Researcher: The target is a glutaredoxin from Paenibacillaceae: MTLSAKVEVFVDGSPRCEDVVRQVKELACSKCEVIVYNLNDPISIANMANKASDYGIENFPAVTINGKLVEIDKLKNVKASHS

The starting binder is a nanobody, numbered sequentially along its chain: DVQLVESGGGLVQAGGSLRLSCAASGFTFSTAEMYWGRQAPGKGREWVSGIVGRTGRIAYASSVKGRFTISRDNAKNTLYLQMNNLKPEDTALYYCVKVAFERNPDGSYSFKGTYWGQGTQVTVSS

Backbone model:
């Protein structure tokens, strides 16, 4: 079991997606690598397409941890439970 | 139907130039994410250059930057790759590529796949 992770965030650059990026960076462990891919950048788009095919991602925005999809709505729900 | 038809490949001596063309149909070309890819003998596929249809932003692989120029003519639904100062290591099958991200009504995006043409051969002799 790994105590560090590769966290990949797949976004479109909209304000709501920027909130997803901030939430992921706040929740990621200090040793986690966080990589953001953006539909506004040709290099990111190519990487997103390759990753989508490899990981089986059909919809964006998306977040993966070590190549496995994570439900974004559950991240927001965890925050709500701490109030 | 997405159709991508490359042309303009051939045999050229090192230092020479070629211009590749890709005739595209079956989708809205002006907003599409379009790429040139290539595959050298015995090697995997590599991205050469891309353009984001919505913004016009362009990127190049480091191995071709300064020598290759991607462009498009939206009125002709045609993608181009101008290749200058060609080297033997540029020898490859060159592909026109469409990366399909479609916006859903709720603002999310669906990934519909990556479409490759049949390719056009570029051979650079020393």

Where does it sit?

Modeller: On a helical stretch of the target that includes P42, I45, A46, A49 and A52, and on nearby loops bearing D12, L39 and E58 to F60. The nanobody's CDR1 and CDR2 gather around P42 and I45, while CDR3 reaches across to F60. All structures and effects here are model predictions, untested by experiment.

Researcher: The first step combines E33I and Y35F in CDR1 with F111K in CDR3. What changes?

Modeller: E33 rests on the target's I45. Y35 touches P42, I45 and A46 and hydrogen-bonds to the P42 backbone. F111 covers A49, A52 and F60, with a backbone hydrogen bond to E58. Predicted affinity decreases sharply, and no reliable pose emerges. Lysine may suit that nonpolar patch poorly, though the mutations can't be separated.

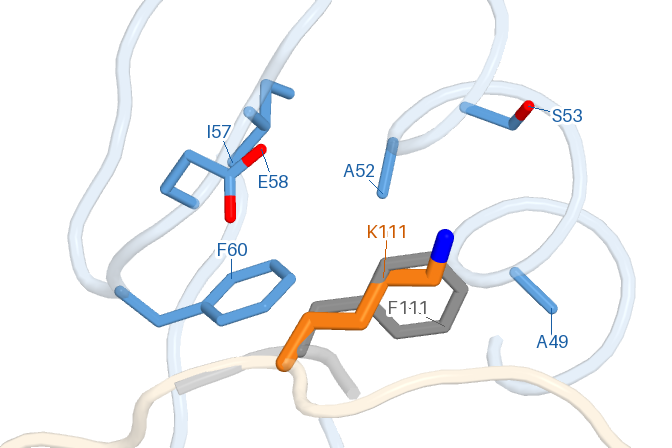
F111K near target A49, A52 and F60, with the old side chain gray, the new one orange and target residues blue. Each close-up shows one of several predicted models, with close polar atoms joined by dashes; the discussion ignores those that don't recur across predictions.

Researcher: What about E33H alone, against the target's I45?

Modeller: That is expected to enhance affinity, and it becomes the working design. H33 still touches I45, and a largely neutral ring probably suits that hydrocarbon better than a carboxylate does. The binder's framework W47 gains P42 and I43, while Y35 loses P42 and I45.

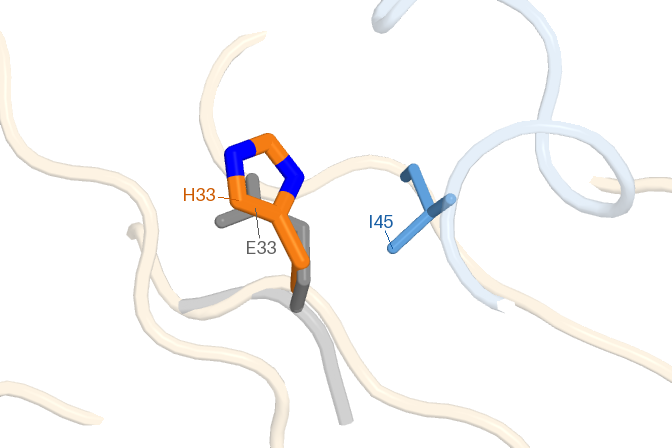
E33H beside target I45.

Researcher: Next come V99M and F111L, both in CDR3.

Modeller: V99 lies against the target's I45 and A49, and F111 against A49 and A52. The pair is predicted to be severely damaging, leaving the binder's placement uncertain. Both stay hydrophobic, so shape may be the issue.

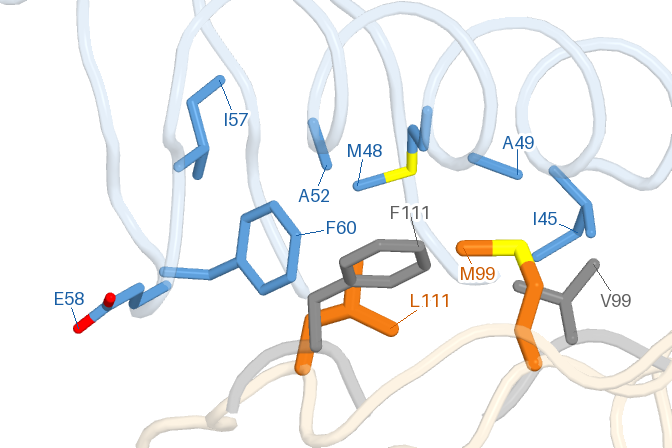
V99M and F111L with target I45, A49, A52 and F60.

Researcher: And F111L together with H33V and Y109L?

Modeller: Besides F111 and H33, that replaces a CDR3 tyrosine that lies on the target's D12 and L39 and pairs its backbone with F60. The calculation strongly disfavors the set and finds no dependable pose. Each mutation removes a ring, so lost packing is plausible.

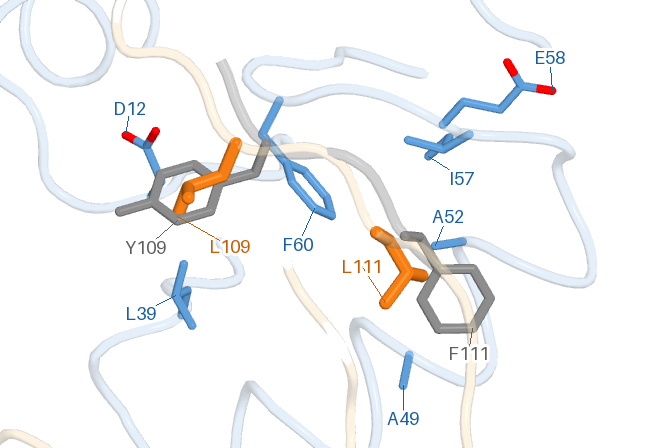
F111L and Y109L with target D12, L39, A52 and F60.

Researcher: Suppose Y109L comes with G50K and I51F in CDR2.

Modeller: Y109 sits on D12 and L39 as before, while G50 and I51 only graze the target's P42. Predicted affinity falls steeply, with no settled binding mode. The bulkier CDR2 residues might crowd the interface or disturb the nanobody's fold.

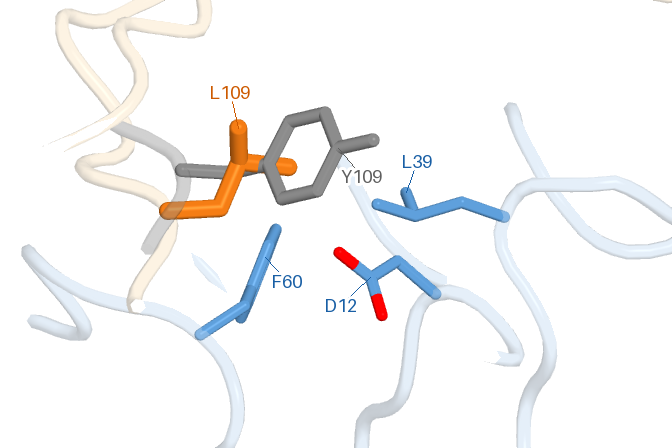
Y109L near target D12, L39 and F60.

Researcher: How do F101G and T114I in CDR3 fare?

Modeller: F101 fills the space by the target's L39, M48 and F60, and T114 just brushes A49. The step is predicted to destabilize the complex greatly. I114 settles against A49, but G101 makes no lasting contact and H33 loses I45. Emptying a hydrophobic site probably costs more than the peripheral contact returns.

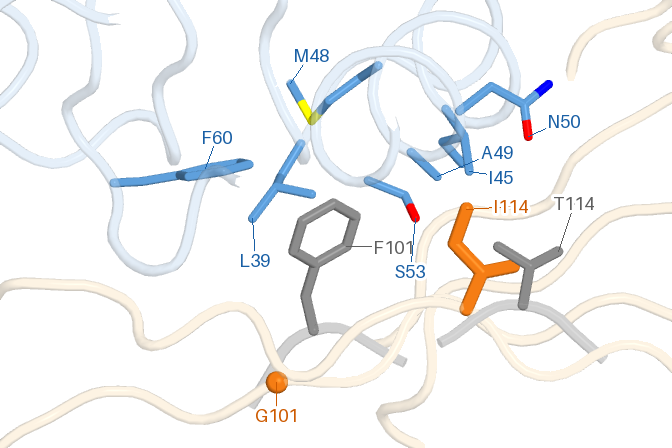
F101G and T114I with target L39, M48, A49 and F60.

Researcher: What happens with Y35R, G50E and Y109H?

Modeller: In the working design, Y35 touches the target's A46, G50 skims P42, and Y109 meets D12, L39 and F60. These mutations are expected to reduce affinity greatly, and the model cannot place the binder reliably. New charges near a nonpolar helix face are a possible cause.

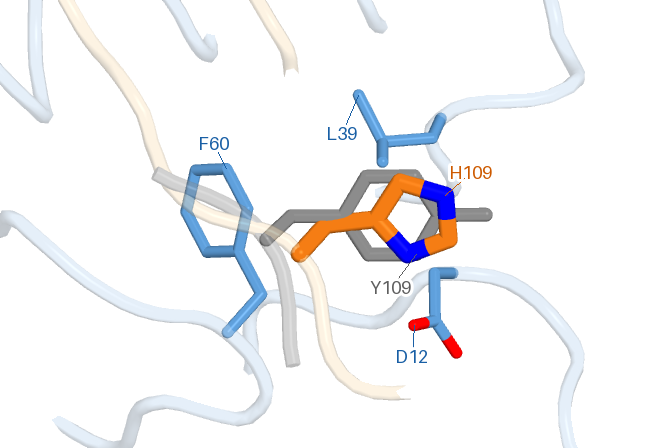
Y109H alongside target D12, L39 and F60.

Researcher: Consider V52N and I58T in CDR2, plus V99I.

Modeller: V52 contacts the target's N40, P42 and I45, I58 hardly reaches P42, and V99 meets I45 and A49. Predicted affinity decreases, plainly but not drastically. N52 trades its packing for a hydrogen bond to the L39 backbone, T58 stays marginal, and I99 adds A46. The polar bond may not repay the lost nonpolar contact.

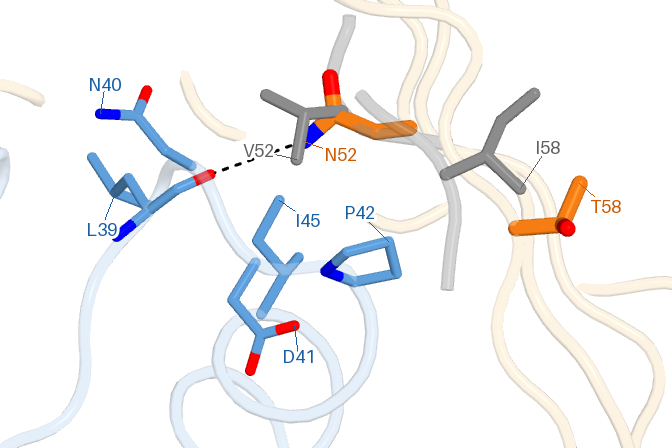
V52N and I58T with target L39, N40, P42 and I45.

Researcher: What does S110L do in CDR3?

Modeller: S110 hydrogen-bonds to the target's N59. Replacing it is predicted to be tolerated, without gain, so serine stays. Leucine leans on N59 instead, and the binder's Y109 picks up hydrogen bonds to the V11 and D12 backbone. The serine's bond seems replaceable.

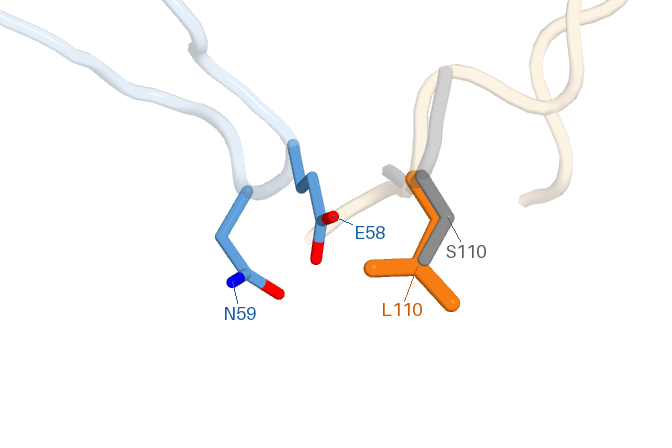
S110L next to target E58 and N59.

Researcher: And Y109L by itself, replacing the ring on the target's D12 and L39?

Modeller: Predicted affinity is essentially unchanged, and the working design stays as it is. L109 keeps the backbone bond to F60 and packs against that residue. The backbone pairing may matter more than the ring. This also suggests that the earlier losses involving Y109L depended on its companion mutations.

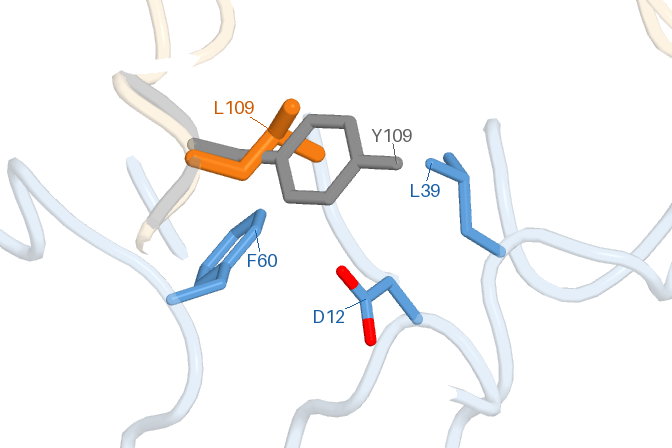
Y109L with target D12, L39 and F60.

Researcher: The next step has V52F, A59Y and V99F.

Modeller: V52 touches the target's N40, P42 and I45, A59 in CDR2 touches P42, and V99 touches I45 and A49. The set is heavily disfavored by the calculation. Y59 adds I43 and F99 adds A46, but F52 retains only P42, and the binder's W47 loses P42. Large rings may displace the binder from a surface that small residues fit closely.

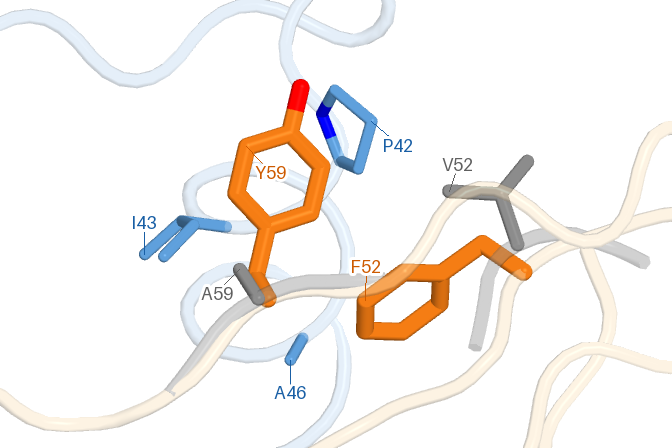
V52F and A59Y by target P42, I43 and A46, with the old binder laid onto the new pose.

Researcher: How about F101I, Y109L and F111Y, all in CDR3?

Modeller: F101 lies on the target's L39, M48 and F60, Y109 on D12 and L39, and F111 on A49 and A52. The combination is predicted to be advantageous and becomes the working design. I101 touches M48, L109 touches D12 and F60, and Y111 spreads over M48, A52, E58 and F60. The backbone bonds to E58 and F60 persist. Smaller neighbors may let the ring at 111 seat more fully, but no single mutation can take the credit.

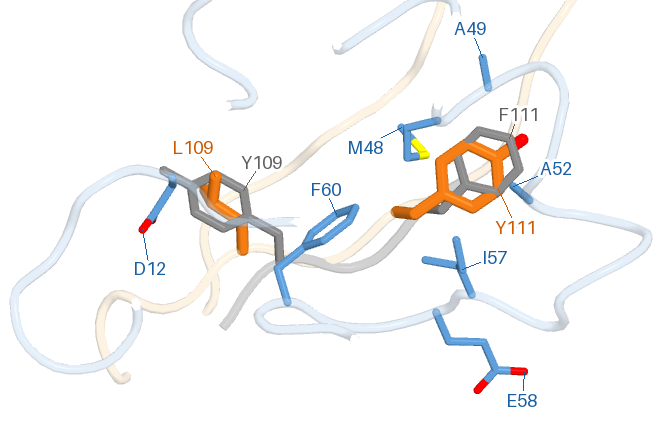
F111Y and Y109L with target D12, M48, A52, E58 and F60.

Researcher: From there, what about G50L, A59G and Y111W?

Modeller: G50 is at the fringe of the target's P42, A59 rests on it, and Y111 spans M48, A52, E58 and F60. A large decrease in affinity is predicted, with no trustworthy pose. Leucine or tryptophan may be too bulky. Every step replacing G50 has fared badly, though always alongside other mutations.

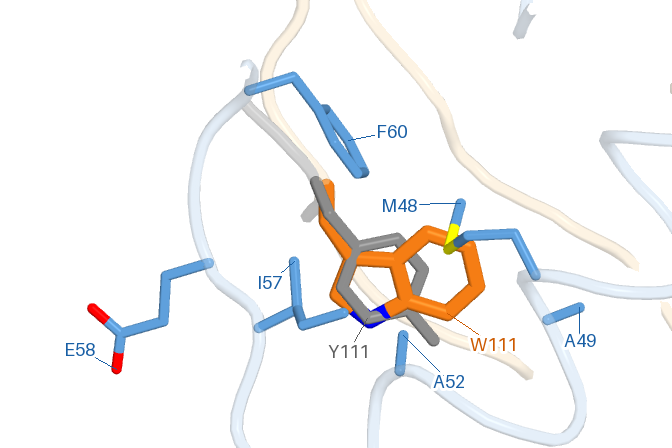
Y111W among target M48, A52, E58 and F60.

Researcher: And V52A, I58V and Y111K?

Modeller: V52 meets the target's D41, P42 and I45, I58 scarcely meets P42, and Y111 occupies the patch by M48 and F60. This is predicted to be highly damaging, and the docking becomes uncertain. As in the first step, lysine replaces the ring at 111, and the nearby E58 apparently offers no rescue. Trimming V52 could also contribute.

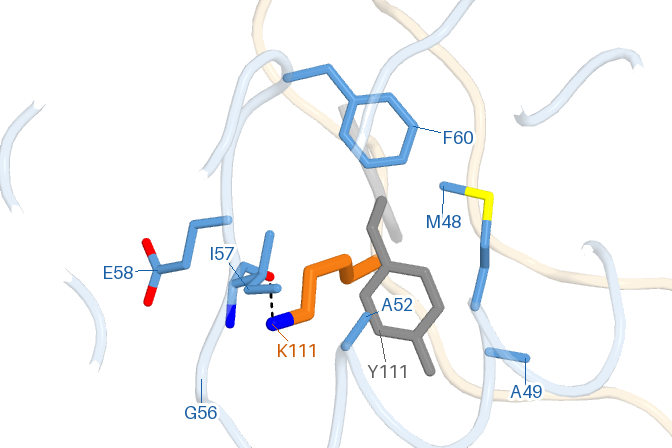
Y111K near target M48, A52, E58 and F60.

Researcher: What comes of H33R with A59K?

Modeller: H33 sits on the target's I45, and A59 on P42. The pair is expected to reduce affinity substantially, and no convincing complex forms in the model. Long, charged side chains are probably costly to bury against these nonpolar residues.

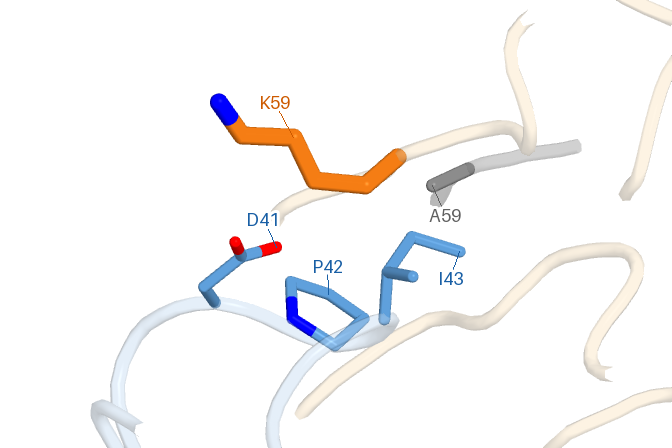
A59K beside target D41, P42 and I43.

Researcher: Take Y35F with R57T in CDR2.

Modeller: Y35 now touches the target's A46 and hydrogen-bonds to N50, while R57 lies on P42. The step is predicted to stabilize the complex and is carried forward. F35 packs against P42 and I45, and T57 keeps P42. The binder's W47 leaves P42 and I43 and hydrogen-bonds to N50 and the A46 backbone. It may be taking over the lost hydroxyl's role, although removing arginine's charge could matter too.

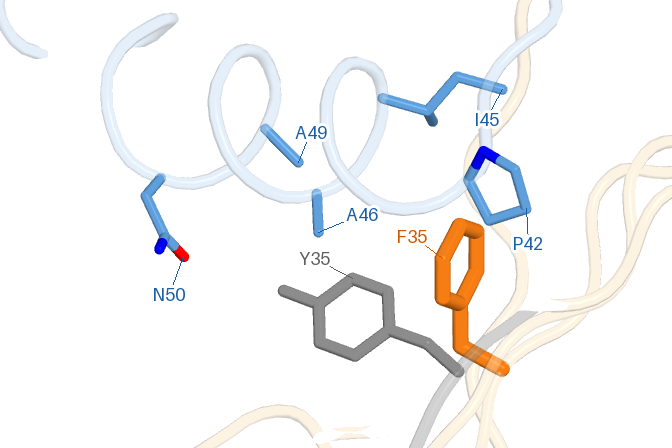
Y35F with target P42, I45, A46 and N50.

Researcher: Which design is best overall?

Modeller: That one, carrying E33H, Y35F, R57T, F101I, Y109L and F111Y. Its predicted affinity is far above the starting design's, and its interface is modelled with confidence. The sequence is: DVQLVESGGGLVQAGGSLRLSCAASGFTFSTAHMFWGRQAPGKGREWVSGIVGRTGTIAYASSVKGRFTISRDNAKNTLYLQMNNLKPEDTALYYCVKVAIERNPDGSLSYKGTYWGQGTQVTVSS

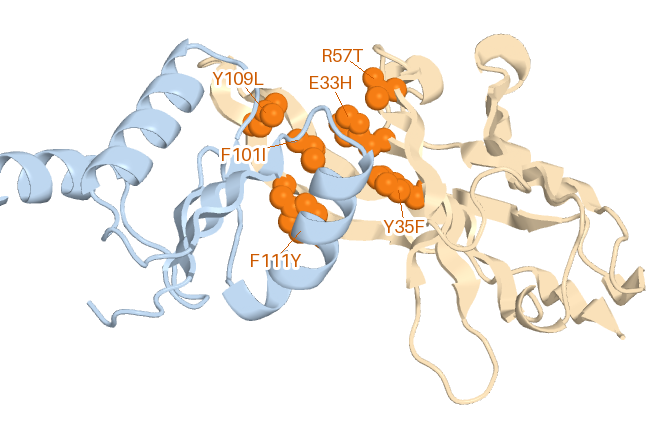
The final complex, with the target pale blue, the binder pale orange and side chains that differ from the start as orange spheres.

Researcher: So what does this target want from a binder?

Modeller: The predictions favor close, largely uncharged packing on its helical face. The binder's H33 and F35 provide rings against I45, while compact V52, T57 and A59 surround P42. Branched hydrophobic residues at 99 and 101 cover I45, M48 and A49. An aromatic residue at 111, tyrosine in the best design, lies by M48, A52 and F60.

Polar contacts complete the fit: the backbones of binder residues 109 and 111 pair with the target's F60 and E58, W47 bonds to N50, and R103 forms a salt bridge with D12. Positions 109 and 110 each tolerate leucine.

The calculations disfavor sets that bring charge against P42 or I45, enlarge G50, crowd 52, 59 and 99 with rings, strip the side chain from 101, or put leucine, lysine or tryptophan at 111. Those warnings come from combined mutations, so each is less certain for any one position.